Interviewer: The target is a nucleotide modification associated domain-containing protein from Oscillospiraceae.

Target sequence: MVWESKKHVVPRLDYFENQGVMTGSKEFPRVDHMIDEFRYKLETVGESIKGYVWHGPYCYNYCRDNGQIKAEAEFPLTKEGTDEIFHWLEEMYTVMERESRVGN

Starting minibinder: GSEEEIKKILLELLKKYLKNLDDFDDFESLVTIYAIKNGIRIRDIIEMRQKGIYYIYFKYKGEEFEFIFNKDGEYKLIKL

The predicted pose of the binder on its target:
């Protein structure tokens, strides 16, 4: 279990229906967040929610411009879609936490 | 203590960067750089575009805070 709950990780549907944009982060165990951390962005695009994940510490814009976004995904603009996002973030965190250990 | 310190830091951030709220990605970049320079660990940044409201969730000296503000410079700081 990566997070204890979806709370404070993925906004409720109404945030996205109001064209909400958000970025979040999570530390990797025993890793200085100034060197590496889990970063993600969620935004409404049309009738979908787009998600992006990358290795920090830099922001989305810098990482996008330098080809450093790890993965992207698109989800329906629905309550169920916000649950799908949460599971996707959990899966991506697991993968990227493993990468943080290899990246000595 | 730390609540008064962080309030001063955040008010300076608002004064310097309110005009850059037009593009969330540019704003996030500026906030991130400023946070790093001031020992602030950003957890989340949320924009409610239709309401013109921004939320910054962050950690400073081991304590967690929520900073809520709008383009008019109205704000609220909450220790969590």

Designer: All structures and outcomes here are computed, not measured, with each replacement judged by how a predictive model rates the interface.

Interviewer: What does R49L do to the starting binder?

Designer: The design ranks lower. R49, on the binder's first strand, rests against the target's V21. Leucine might seem a natural partner for valine, but it yields no reliable docked arrangement, so there are no new contacts to explain the drop.

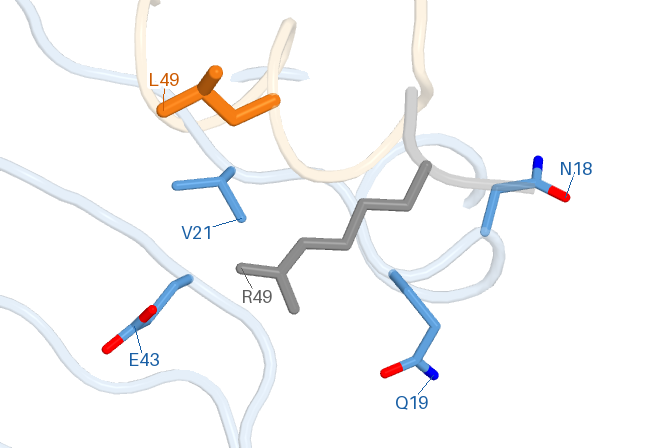
R49L overlaid on the parent's pose near target N18, Q19 and V21, with the old side chain gray, the new orange and target residues blue. Each close-up shows one of several predicted models, with close polar atoms joined by dashes; the discussion ignores those that don't recur across predictions.

Interviewer: How about D44V, in the loop before that strand?

Designer: It is predicted to bind worse. D44 only grazes the target's S25, yet with valine the model cannot place the binder with confidence.

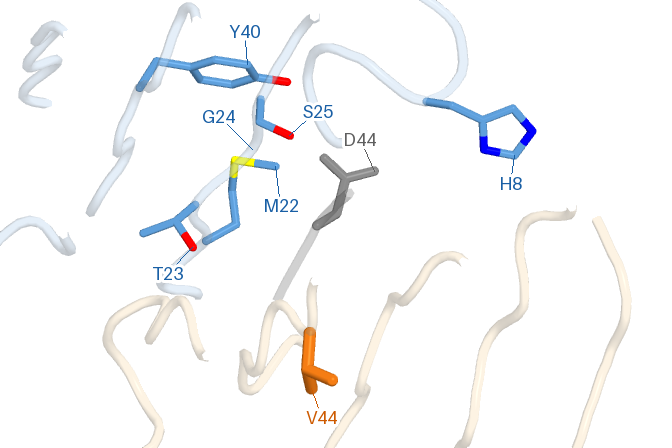
D44V overlaid on the parent's pose near target T23, G24 and S25.

Interviewer: And D44I?

Designer: That also ranks lower, again without a dependable pose. Aspartate's faint contact explains little. Both replacements are hydrophobic and branch near the backbone, which may not suit the loop's shape. The starting binder remains the parent.

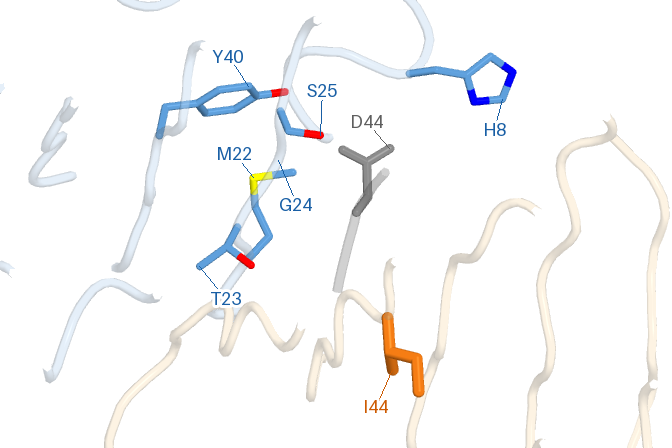
D44I overlaid on the parent's pose near target G24, S25 and Y40.

Interviewer: What happens with E28D, in the second helix?

Designer: Predicted binding is far better, and this design becomes the parent. E28 has a hydrogen bond to the target's T23 and a salt bridge with its R39. Aspartate, one carbon shorter, gives up the bridge but keeps the hydrogen bond and fits against T23. Binder S29 also gains contact with target C59, and binder E47 with target V21. I infer that the shorter acid lets the helix sit more snugly.

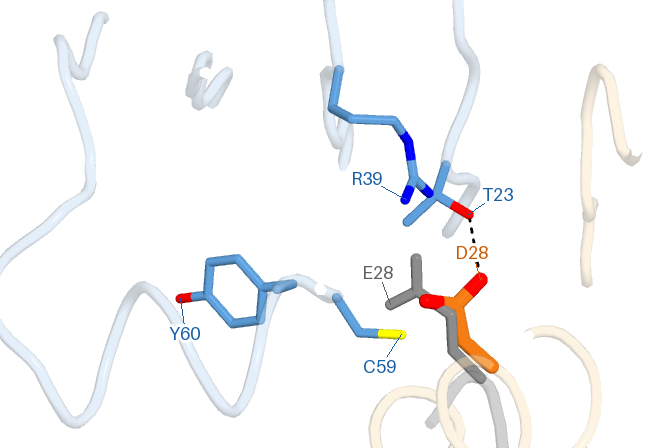
E28D with target T23, R39, C59 and Y60.

Interviewer: What about I45T together with E47D?

Designer: The pair ranks far below the parent. Both lie on the binder's first strand and keep their backbone pairing, 45 with target T23 and 47 with target V21. D47 adds a hydrogen bond from its backbone to target Y15, but loses glutamate's packing against V21. That loss may matter, as may the more polar threonine, but their effects cannot be separated.

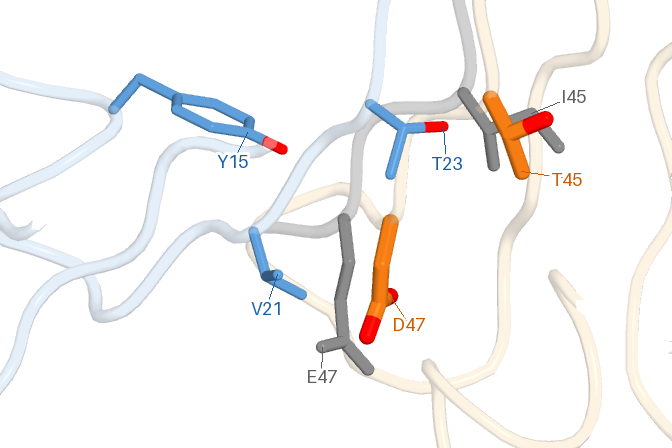
I45T and E47D with target Y15, V21 and T23.

Interviewer: And E47S alone?

Designer: It is predicted to bind far worse. Serine loses the packing on target V21, and the binder shifts so that the backbone at 47 pairs with target T23 instead. Binder F24 comes off T23, and binder R41 trades salt bridges with target E27 and E37 for one with D32. A small polar side chain may hold this strand poorly.

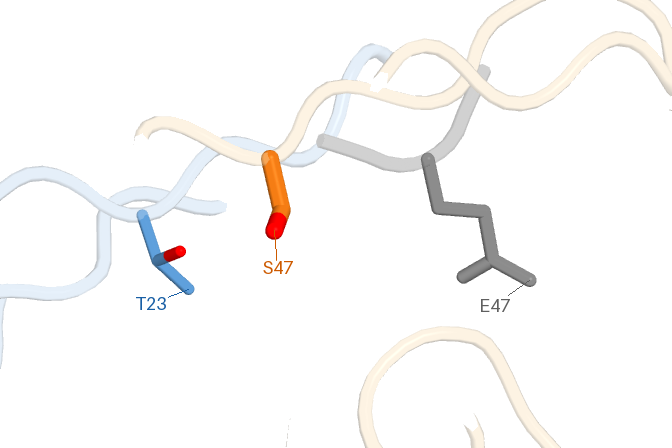
E47S with target T23, the parent overlaid on the new pose.

Interviewer: How does Q50L fare, further along the strand?

Designer: It ranks higher and is carried forward. Like glutamine, leucine lies against the target's N18 and Q19 and makes a backbone hydrogen bond with N18. Since the partners are unchanged, the contacts do not explain the gain. A nonpolar side chain may simply cost less to shield from water here.

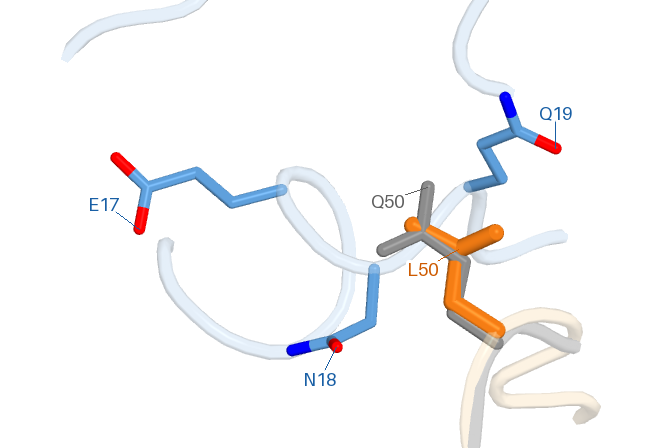
Q50L with target E17, N18 and Q19.

Interviewer: What comes of combining I46R and E47I?

Designer: This design is predicted to bind better and becomes the parent. The binder repositions. Where I46 lay against target Y15 and M22, R46 reaches target H8 and G24, donating a hydrogen bond to the H8 backbone. Position 47 switches its backbone pairing from target V21 to T23. Binder I36 now meets target Y58, and binder R41 bridges to target D32 instead of E27, while binder D25 loses a salt bridge to target R64.

Serine produced the same switch at 47, so that pairing alone cannot account for the gain. Arginine's reach and isoleucine's preference for strands could both help, but neither is tested alone.

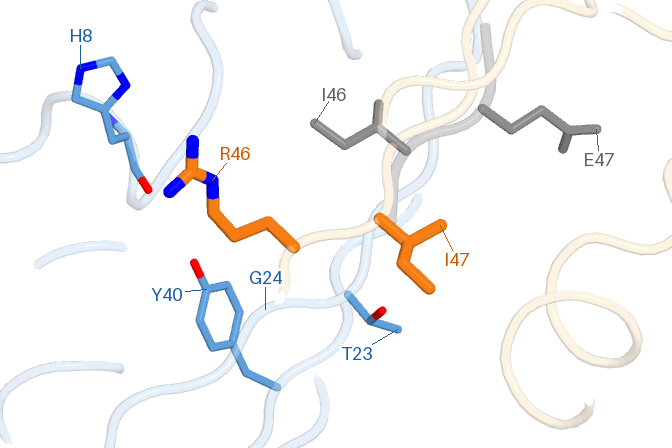
I46R and E47I with target H8, T23, G24 and Y40, the parent overlaid on the new pose.

Interviewer: And F24L with R49M?

Designer: Together they rank lower. In the binder's second helix, leucine covers the same target stretch as phenylalanine, V21 through T23. M49 keeps its backbone hydrogen bonds to target Y15 and V21, but loses arginine's packing on V21. Binder D28 also leaves target T23 for R39 and C59. Smaller side chains may support this arrangement less well, though either replacement could be responsible.

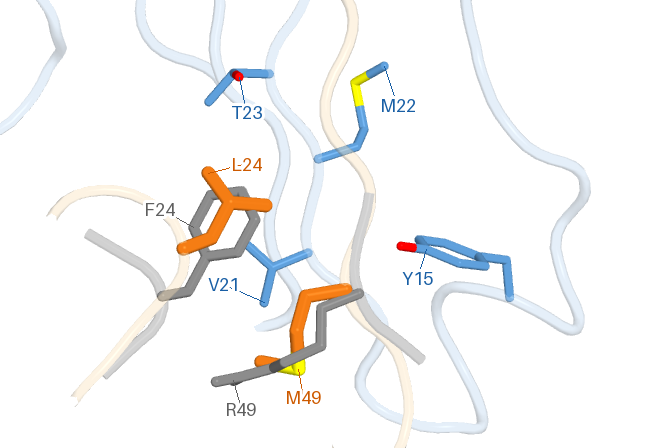
F24L and R49M with target Y15, V21, M22 and T23.

Interviewer: What does D25Y do in that helix?

Designer: The ranking falls sharply. D25 forms a salt bridge with the target's K41, leans on its Y60 and hydrogen-bonds through the backbone to its N61. Tyrosine instead spreads over target V21, T23, K41 and C59, while binder F24 loses its hold on the target strand. The ring gives up the charge pair and appears to displace its neighbor.

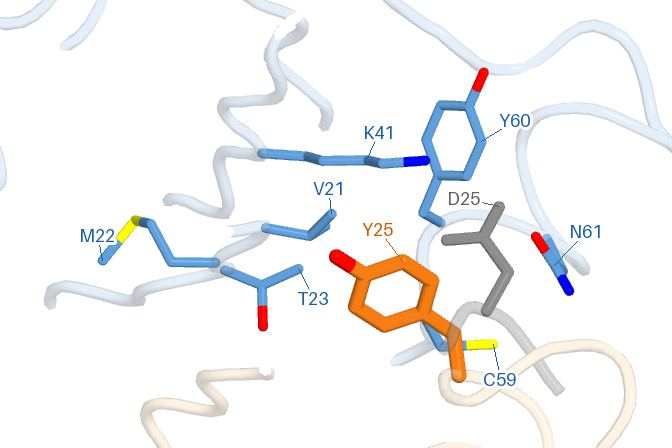
D25Y with target V21, T23, K41, C59, Y60 and N61.

Interviewer: What about D25Q?

Designer: It too is predicted to bind far worse. Glutamine still touches target K41, Y60 and N61, but makes neither the salt bridge nor the hydrogen bond. Binder F24 keeps its contacts this time, which points toward the missing charge.

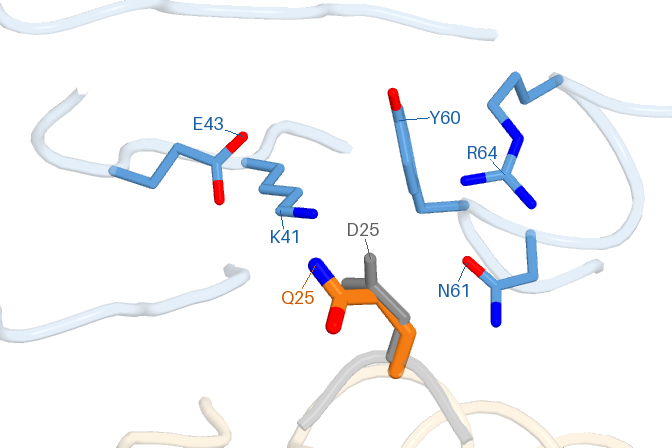
D25Q with target K41, Y60, N61 and R64.

Interviewer: Back on the strand, how does I45V compare?

Designer: It ranks about level with the parent, which stays. In this pose, position 45 hydrogen-bonds to target S25 through its backbone, and valine preserves that. Binder T32 gains a hydrogen bond to target R39 without evident benefit. Isoleucine's extra carbon seems dispensable.

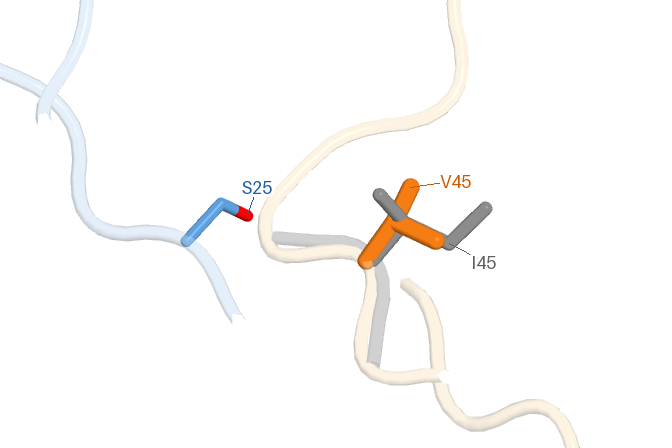
I45V with target S25.

Interviewer: And D25S?

Designer: That design ranks far lower. Serine only brushes target K41, C59, Y60 and N61, and the salt bridge is gone. Binder R46 also loses its hydrogen bond to target H8. With a small side chain faring badly too, crowding alone cannot explain this position.

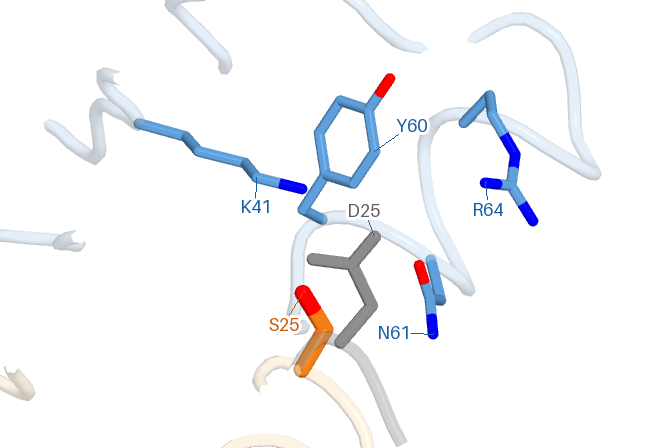
D25S with target K41, Y60, N61 and R64.

Interviewer: What happens with D25H?

Designer: Predicted binding is again far worse. Histidine sits against target T23, K41 and Y60 and even hydrogen-bonds to K41, but that apparently cannot substitute for a negative charge. In every replacement at 25, binder D28 picks up a salt bridge with target R39, and it never makes up the loss.

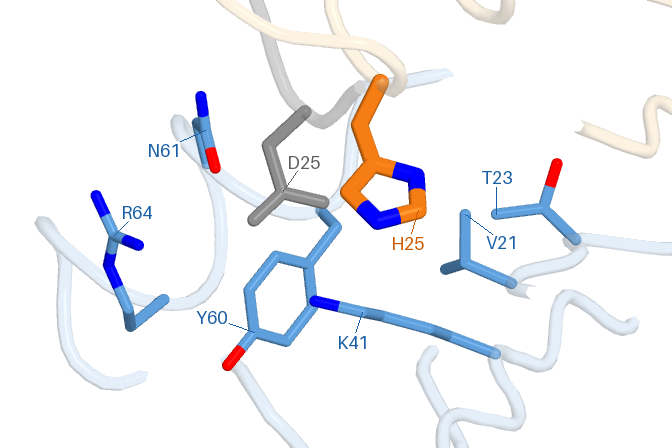
D25H with target T23, K41, Y60 and N61.

Interviewer: How does L50V do?

Designer: The prediction is essentially unchanged, so leucine stays. In the current parent it contacts the target's helical Y15 and N18. Valine keeps those and also touches G20, suggesting that either nonpolar side chain fits.

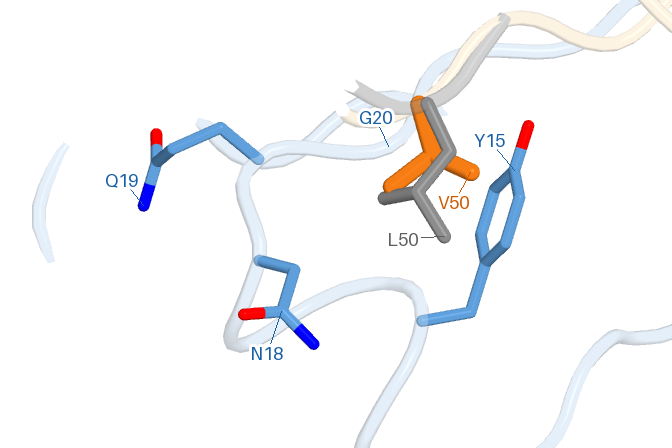
L50V with target Y15, N18, Q19 and G20.

Interviewer: And R41Q, in the binder's loop?

Designer: It ranks about the same and is not kept. Arginine forms a salt bridge with target D32 and rests on H33, whereas glutamine merely skims H33 and M34. Binder I42 also loses its backbone hydrogen bond to H33. These loop contacts seem to contribute little, unlike the charge pair at binder position 25.

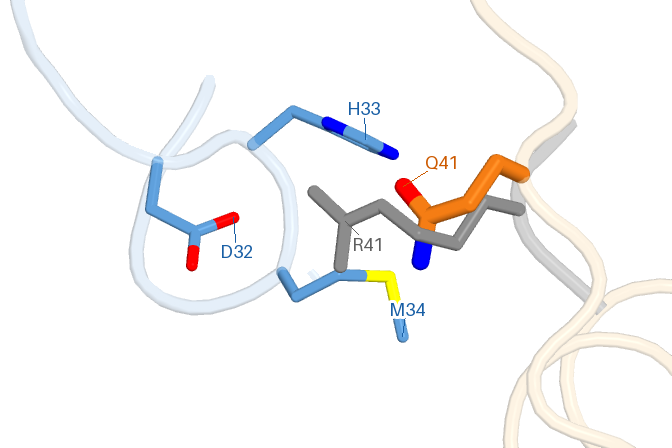
R41Q with target D32, H33 and M34.

Interviewer: Which design comes out best overall?

Designer: The one carrying E28D, I46R, E47I and Q50L. It ranks far above the start, with a confidently predicted interface.

Its sequence: GSEEEIKKILLELLKKYLKNLDDFDDFDSLVTIYAIKNGIRIRDIRIMRLKGIYYIYFKYKGEEFEFIFNKDGEYKLIKL

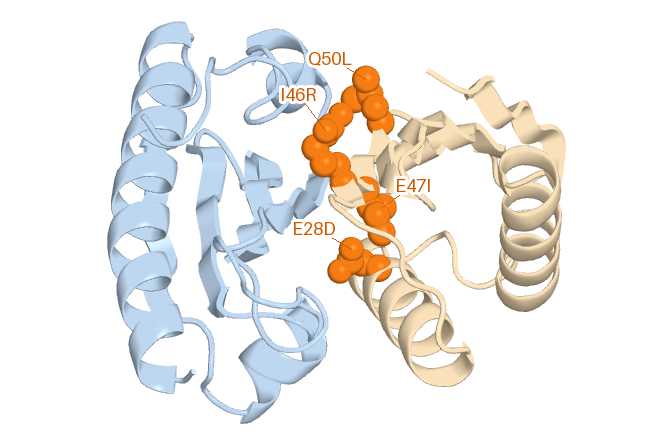
The final complex, with the target pale blue, the binder pale orange and the side chains that differ from the start as orange spheres.

Interviewer: What does this target want from a binder?

Designer: The predictions favor a strand that pairs with the target's V21 to S25 stretch, with a helix alongside. On the binder's helix, they favor aspartate at 25, facing target K41, and aspartate over glutamate at 28, against target T23. Binder F24 covers target V21 through T23, while S29, T32 and I36 line the target's Y58 and C59.

On the binder's strand, they favor R46 and I47 as a pair, with the arginine reaching target H8, and leucine or valine at 50, beside target Y15 and N18. Binder M48 supplies nonpolar contact with target P11, Y15 and M22, although it is never varied. Position 45 accepts isoleucine or valine, and 41 tolerates glutamine.

They argue against removing the charge at binder position 25, putting valine or isoleucine at 44, or using serine at 47 or the T45 and D47 combination. Arginine remains the safer choice at 49, since both designs that replace it are predicted to bind worse, although one also changes F24.